# Nanobody replacements at the surface of a VapC family toxin

The target is a type II toxin-antitoxin system VapC family toxin from a Solirubrobacterales bacterium.

Target sequence: MLCFDSSALIKCYREEEHSPWVREVMEGDPDWCGSALLATEGPIALASSVPEVDALQVADARISRDLGFFFLVAVDADCLFRAVDIGRDFRLRTLDAIHLAAARILPSECSFLTFDDRQREAAESLGLKVIAPPV

Starting nanobody, numbered sequentially along the chain: EVQLQESGGGLVQAGGSLRLSCAASGSLLFLKNIGWYRQAPGKQREVVAVIGFLGFAEYVDSVKGRFTISRDNAKNTVYLQMNSLKPEDTAVYYCNVELSPRREPDEWGKGTLVTVSS

The predicted pose of the binder on its target:
Amino acid sequence: MLCFDSSALIKCYREEEHSPWVREVMEGDPDWCGSALLATEGPIALASSVPEVDALQVADARISRDLGFFFLVAVDADCLFRAVDIGRDFRLRTLDAIHLAAARILPSECSFLTFDDRQREAAESLGLKVIAPPV
Amino acid sequence: EVQLQESGGGLVQAGGSLRLSCAASGSLLFLKNIGWYRQAPGKQREVVAVIGFLGFAEYVDSVKGRFTISRDNAKNTVYLQMNSLKPEDTAVYYCNVELSPRREPDEWGKGTLVTVSS
Repeated sequence: MLCFDSSALIKCYREEEHSPWVREVMEGDPDWCGSALLATEGPIALASSVPEVDALQVADARISRDLGFFFLVAVDADCLFRAVDIGRDFRLRTLDAIHLAAARILPSECSFLTFDDRQREAAESLGLKVIAPPV
Repeated sequence: EVQLQESGGGLVQAGGSLRLSCAASGSLLFLKNIGWYRQAPGKQREVVAVIGFLGFAEYVDSVKGRFTISRDNAKNTVYLQMNSLKPEDTAVYYCNVELSPRREPDEWGKGTLVTVSS
């Protein structure tokens, strides 16, 4: 299973450093998962960073369709309580901690895809496999 | 545990309109892609339209401008508004989730028959 944070996911829908690599990783593992926050954060981030209306419309359609294939973990009380501990232990932003809490709730081992060094260190300390681009 | 039921089919003259409904029991429509499919006699089932949870829709070229897919999450229902119907649109229409790009589910409902007479 391939688990996403939002910054990693949005690279598939706009062109930036590592976008081709993220698309390749997604194509290699069709079992996509993450926090239900992806459904909110993803579209918001695209609207902030894709300035052309027609390009944004295409990106919105693509991300919306792909998110419908995801196994999304609900941000419920269990997820939030886990996120409190993770966020305190690793000094993470709230949303970053929730993404890791979601990854820990998944019933199968997953590979966590992130571009954030602090999130990577936390994921490794939690025993998650981490997929990160070469330095 | 989630079931889809198609309705709204019938006999209509060419140029007419029909609205199909896809009612879900449970929370199937939450964060899922829902498609309308059709199968004409002697042909393979084909995708007609797909709608994502944010309401973005895709259509096969042969129905663009004539068909509109929509969703009402409060009613757990997806609709297909079919306008300017042609005899070529005659088929059994099904709704289902889209499991992955270009991958159809194994299980299908009974569908709803649309017959367009000339």

Every structure, and every gain, loss or lack of change in binding, is computed rather than measured.

## Step 1: Lys32 to Tyr

Replacing Lys32 with Tyr in the binder's CDR1 loop is predicted to weaken binding. The lysine only grazes target Gly68 and Phe70, and the tyrosine keeps just the marginal contact with Gly68. Elsewhere, binder Leu54 loses its packing against target Pro43. The ring apparently adds bulk without finding a surface to rest on. The starting design remains the running best.

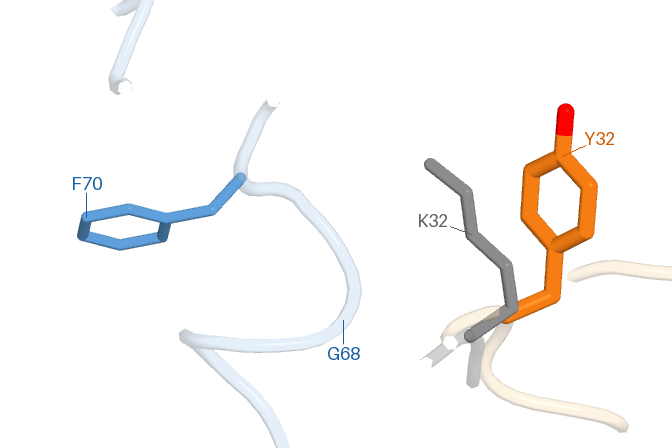
Lys32 to Tyr beside target Gly68 and Phe70, with the old side chain gray, the new one orange and target residues blue. Only one of the repeated predictions is pictured each time, with dashes for its possible hydrogen bonds; the text counts only contacts that most of the models share.

## Step 2: Asn33 to Asp

With Asn33 to Asp in CDR1, predicted affinity falls sharply. The asparagine hydrogen bonds to the backbone of target Arg65 and lies against Arg65 and Gly68, whereas the variant cannot be placed reliably on the target. Aspartate has a similar shape, but its charged side chain cannot donate a hydrogen bond, which may make it a poor partner for this stretch of backbone. Asn33 stays.

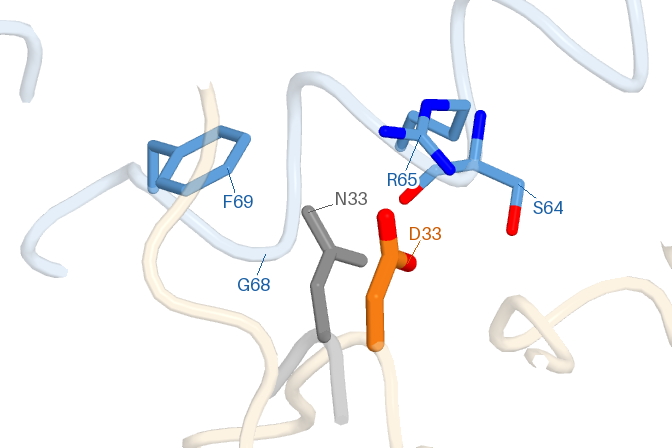
Asn33 to Asp, with target Ser64, Arg65, Gly68 and Phe69.

## Step 3: Lys32 to Phe, Leu54 to Val and Glu58 to Asp

Combining Lys32 to Phe in CDR1 with Leu54 to Val and Glu58 to Asp in CDR2 makes predicted binding much weaker. Beforehand, Lys32 skims target Gly68 and Phe70, Leu54 rests on target Pro43 and Ser64, and Glu58 forms a salt bridge with target Arg65. Afterward, no dependable complex emerges. The shorter CDR2 side chains might fail to reach their partners, but no single replacement can be blamed. All three are discarded.

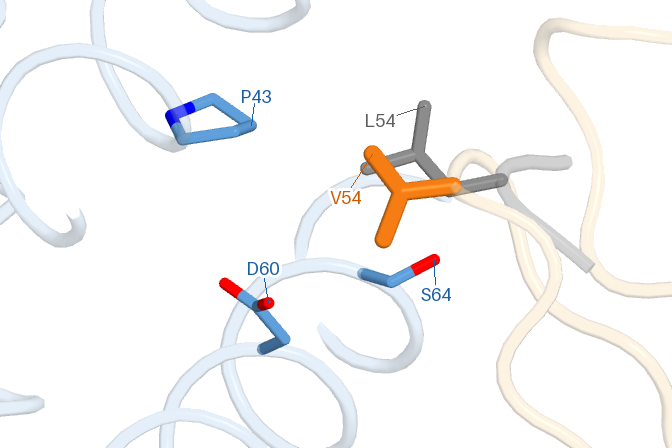
Leu54 to Val, with target Pro43, Asp60 and Ser64.

## Step 4: Glu98 to Phe

Glu98 to Phe, in CDR3, is computed to be unfavorable. The glutamate pairs with the positive charge of target Arg65 and contacts target Phe69. With phenylalanine, the binding orientation becomes uncertain. The replacement both removes a charge and introduces a rigid ring, so it does not establish that the salt bridge is needed; the ring may simply fit badly. The running best is unchanged.

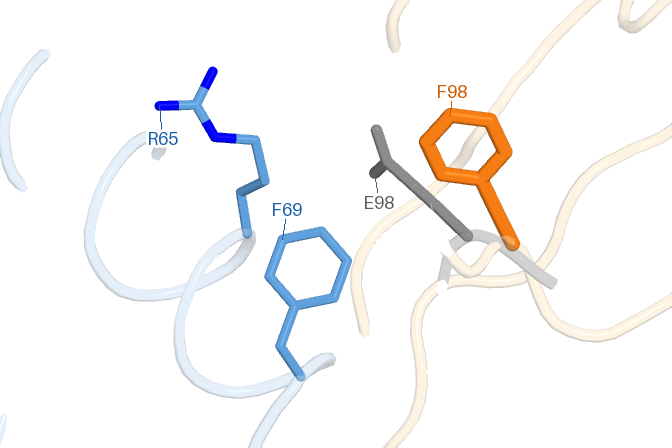
Glu98 to Phe near target Arg65 and Phe69.

## Step 5: Asn33 to Ser

The modelled interface deteriorates severely with Asn33 to Ser. The variant has no trustworthy bound arrangement, so its contacts cannot be described. Serine can donate a hydrogen bond, but it is shorter than asparagine and may hold its polar group in an unsuitable place to meet the backbone of target Arg65. The replacement is dropped.

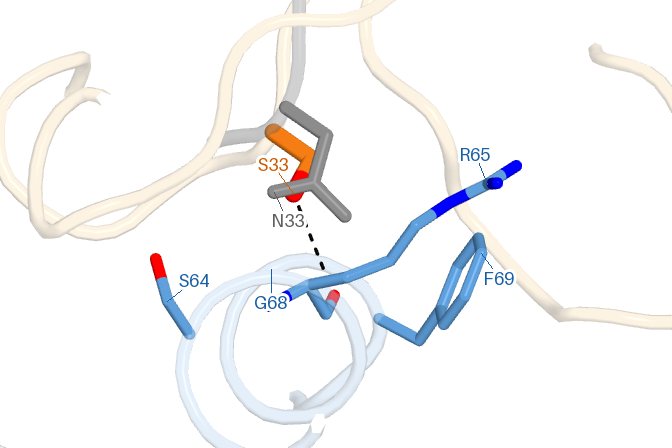
Asn33 to Ser, with target Ser64, Arg65, Gly68 and Phe69.

## Step 6: Leu31 to Phe

Leu31 to Phe in CDR1 leaves predicted binding about the same. The leucine lightly brushes target Leu67, Gly68 and Leu72, while the phenylalanine settles against target Ala39 and Leu72. A nonpolar ring is a reasonable match for these side chains, and the contacts do not explain why it brings no gain. The running best keeps Leu31.

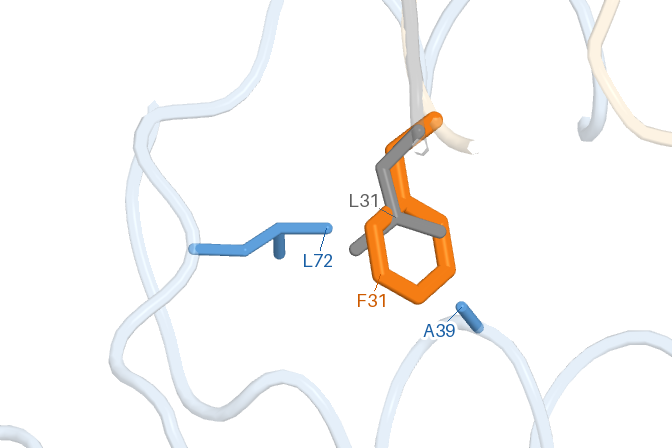
Leu31 to Phe beside target Ala39 and Leu72.

## Step 7: Leu54 to Ala

Predicted affinity is essentially unchanged by Leu54 to Ala. The leucine's packing against target Pro43 and Ser64 shrinks to a faint contact with Ser64, and the binder shifts. Binder Leu28 now meets target Leu72 and Ala74, and binder Lys32 hydrogen bonds to the backbone of target Gly68. Meanwhile, packing is lost between binder Asn33 and target Arg65, and between binder Phe56 and target Asp60. These gains and losses plausibly cancel, and the replacement is not retained.

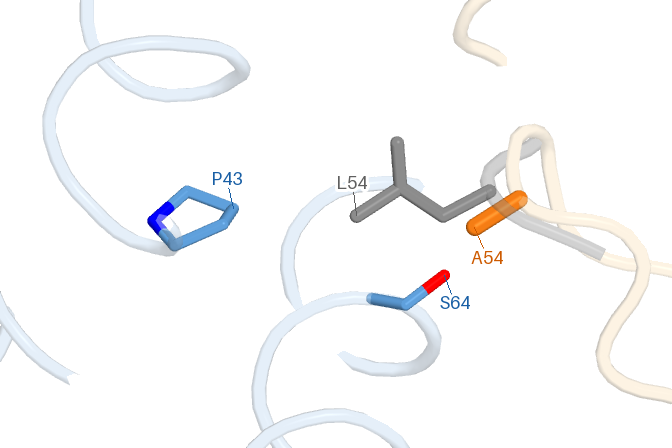
Leu54 to Ala, with target Pro43 and Ser64.

## Step 8: Phe53 to Tyr

Phe53 to Tyr in CDR2 is predicted to strengthen binding. The phenylalanine sits against target Ala39 and Leu67. Tyrosine keeps these partners and extends to target Gly68 and Leu72, while its backbone forms hydrogen bonds with target Ser64. Because those bonds use the binder's main chain, the added hydroxyl is not their direct source; the benefit may come from closer seating of the loop. This variant becomes the running best.

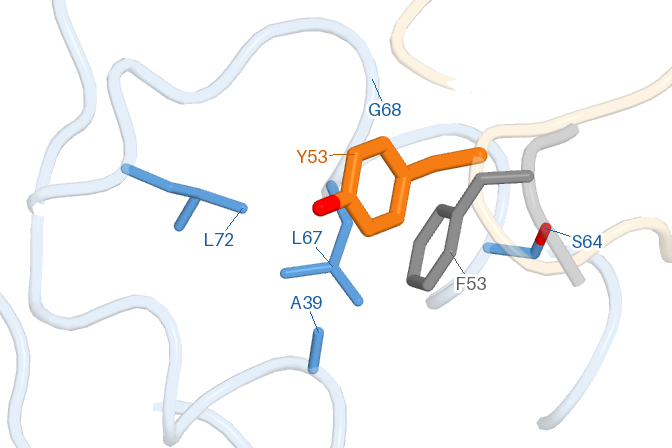
Phe53 to Tyr among target Ala39, Ser64, Leu67, Gly68 and Leu72.

## Step 9: Ile34 to Met

Predicted binding is weaker after Ile34 to Met in CDR1. Neither side chain makes lasting contact with the target. Binder Leu28 gains packing against target Leu72, and binder Lys32 gains a hydrogen bond to the backbone of target Phe70, so the contacts do not account for the decline. Losing a branched side chain might alter how the loop is supported from within. Ile34 is kept.

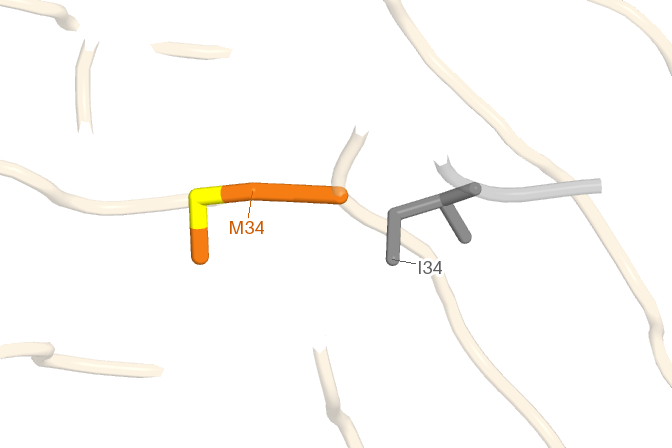
Ile34 to Met, with no target residue near enough to be drawn.

## Step 10: Asn33 to Gly

Asn33 to Gly lowers predicted affinity. Removing the side chain eliminates the hydrogen bond to the backbone of target Arg65 and the packing around it, leaving only a glancing contact with target Gly68. Together with the aspartate and serine results, this suggests that the site favors the particular reach and bonding pattern of the asparagine amide. Glycine is not carried forward.

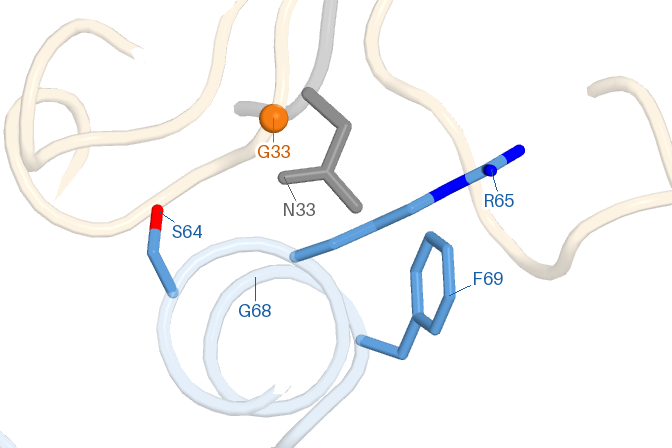
Asn33 to Gly, with target Ser64, Arg65, Gly68 and Phe69.

## Step 11: Tyr53 to Ile, Glu58 to Pro and Leu99 to Phe

Together, Tyr53 to Ile and Glu58 to Pro in CDR2 and Leu99 to Phe in CDR3 are computed to be unfavorable. Ile53 preserves the main-chain hydrogen bonds to target Ser64 and the contact with Leu67, but gives up target Ala39, Gly68 and Leu72. Pro58 still rests against target Ala61 but cannot form the salt bridge to Arg65. Phe99, like leucine, only skims target Phe69. Reduced coverage at position 53 is a plausible cause, although it is not isolated here. None of the three is kept.

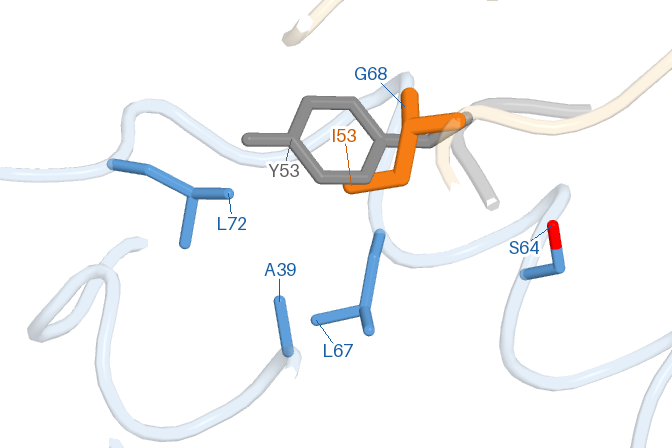
Tyr53 to Ile among target Ala39, Ser64, Leu67, Gly68 and Leu72.

## Step 12: Leu54 to Ala alongside Tyr53

Applied to the running best, which now carries Tyr53, Leu54 to Ala is predicted to weaken binding. Here the leucine contacts target Pro43, Ser64 and Leu67, and its backbone hydrogen bonds to Ser64; alanine scarcely reaches Ser64. Binder Tyr53 also loses target Ala39 and Leu67, and binder Phe56 loses target Asp60.

New contacts from binder Leu28 to target Ala36 and Leu72, and from binder Lys32 to the backbone of target Phe70, evidently do not compensate. The contrast with step 7 suggests that Leu54 helps seat the neighboring tyrosine. Leucine stays.

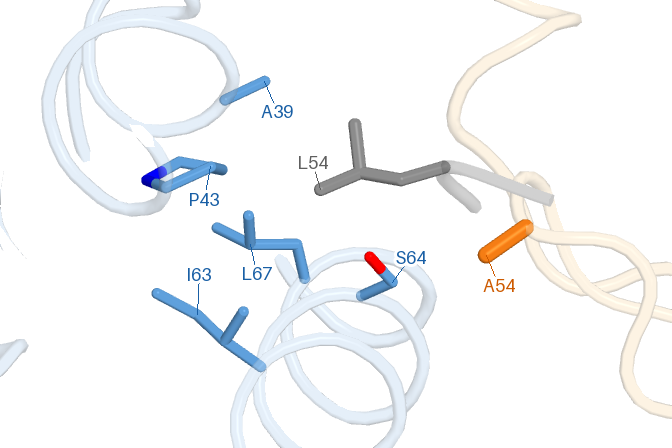
Leu54 to Ala, with target Ala39, Pro43, Ile63, Ser64 and Leu67.

## Step 13: Leu31 to Ile, Phe56 to Tyr and Glu98 to Leu

The modelled interface improves when Leu31 to Ile in CDR1, Phe56 to Tyr in CDR2 and Glu98 to Leu in CDR3 are combined. Leu31 has no persistent target contact in the running best, whereas Ile31 nestles against target Ala39 and Leu72, and binder Leu28 also reaches Leu72. Tyr56 retains target Asp60 and Ala61 but loses Ser64. Leu98 gives up the salt bridge to target Arg65 and the packing against Phe69, merely brushing Gly68 and Phe69.

Added nonpolar contact from CDR1 may outweigh these losses, but the credit cannot be assigned to any one replacement. All three enter the running best.

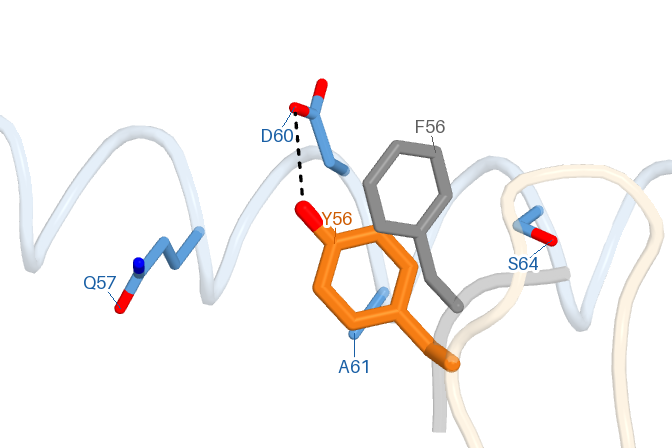
Phe56 to Tyr beside target Gln57, Asp60, Ala61 and Ser64.

## Step 14: Leu99 to Thr

Leu99 to Thr in CDR3 is computed to be roughly neutral. Both side chains make only marginal contact with target Phe69, so a smaller, more polar residue probably has little packing to lose. The running best keeps leucine.

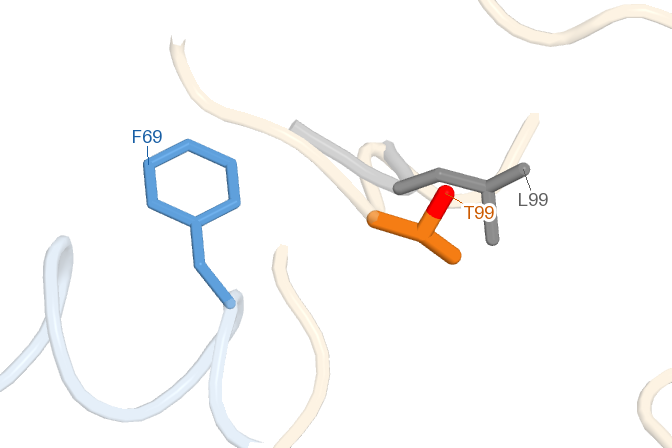
Leu99 to Thr near target Phe69.

## Step 15: Leu99 to Val

With Leu99 to Val, predicted affinity holds about steady. Valine resembles threonine in shape but is nonpolar, and like leucine it only grazes target Phe69. The interface appears indifferent to the choice among these three residues, and valine is not adopted.

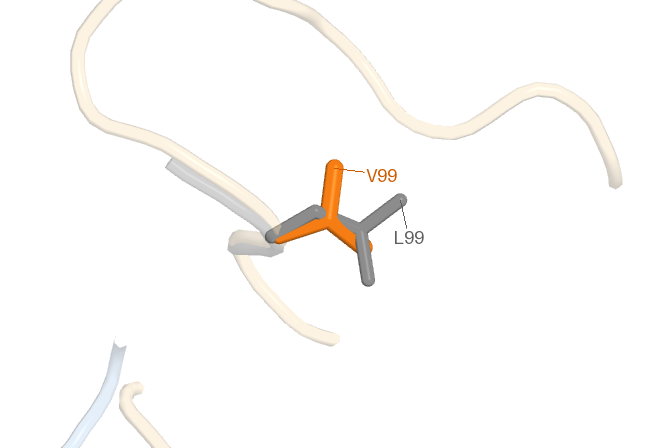
Leu99 to Val, with no target residue close enough to be shown.

## Step 16: Tyr56 to Ser

Tyr56 to Ser makes predicted binding far weaker. The tyrosine lies across target Asp60 and Ala61, while serine reaches only Ala61. The losses extend to CDR1, where binder Leu28 leaves target Leu72 and Ala74, and binder Ile31 leaves target Ala39, although binder Pro101 gains contact with target Trp32. A broad ring against this helix may help orient the whole binder. Tyr56 is retained.

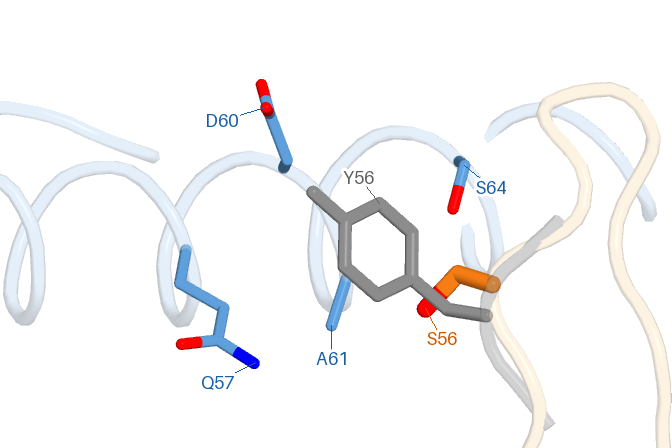
Tyr56 to Ser beside target Gln57, Asp60, Ala61 and Ser64.

## Step 17: Leu99 to Arg

Predicted affinity rises with Leu99 to Arg. The arginine, like the leucine, makes only slight contact with target Phe69. Elsewhere, binder Tyr56 gains target Arg65 and loses Asp60, binder Leu54 stops packing against target Ser64, and the salt bridge from binder Glu58 to target Arg65 disappears. These changes do not readily explain the gain, which could reflect altered loop shape or longer-range electrostatics. Arg99 joins the running best.

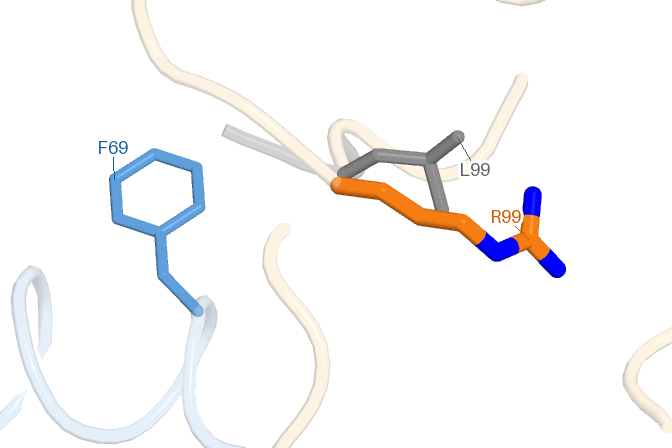
Leu99 to Arg near target Phe69.

## The combined replacements

The best design overall carries Leu31 to Ile, Phe53 to Tyr, Phe56 to Tyr, Glu98 to Leu and Leu99 to Arg. Its predicted binding is much stronger than that of the starting nanobody, and its interface is modelled with confidence.

Final sequence: EVQLQESGGGLVQAGGSLRLSCAASGSLLFIKNIGWYRQAPGKQREVVAVIGYLGYAEYVDSVKGRFTISRDNAKNTVYLQMNSLKPEDTAVYYCNVLRSPRREPDEWGKGTLVTVSS

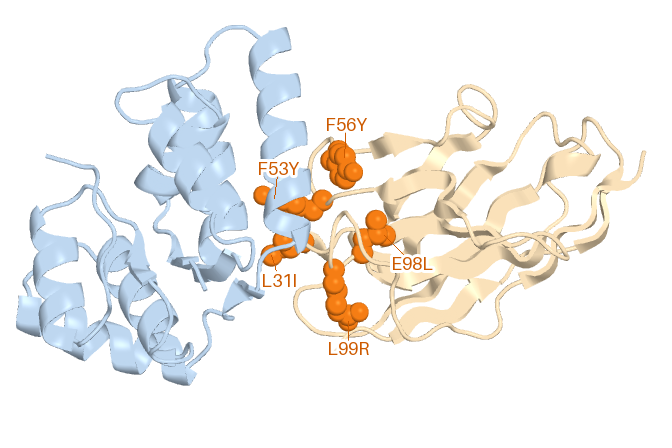
The final complex, with the target pale blue, the binder pale orange and side chains that differ from the start as orange spheres.

## What the predictions favor for this target

The predictions favor aromatic and aliphatic side chains covering the helical target surface from Asp60 to Phe69 and the adjoining nonpolar residues Ala36, Ala39, Pro43 and Leu72. In the binder's CDR2, tyrosine is preferred at position 53, where it finally contacts target Ala39, Ser64 and Leu67 and hydrogen bonds to the Ala39 backbone. Beside it, leucine at 54 reaches target Pro43 and Asp60, and an aromatic ring at 56 covers target Ala61, Ser64 and Arg65. The main chain at binder positions 53 and 54 bonds to target Ser64.

In CDR1, asparagine at 33 supplies a hydrogen bond to the backbone of target Arg65 and outperforms every alternative tried, while Leu28 and Ile31 provide nonpolar contact around target Leu72. In CDR3, Pro101 rests on target Phe69, and arginine at 99 is favored for reasons that remain unclear.

The predictions argue against replacing binder Asn33, shrinking position 56 to serine, trimming Leu54 to alanine beside Tyr53, or introducing tyrosine at 32, methionine at 34 or phenylalanine at 98. Salt bridges to target Arg65 appear dispensable, since the best modelled interface relies on packing and on hydrogen bonds involving the backbone.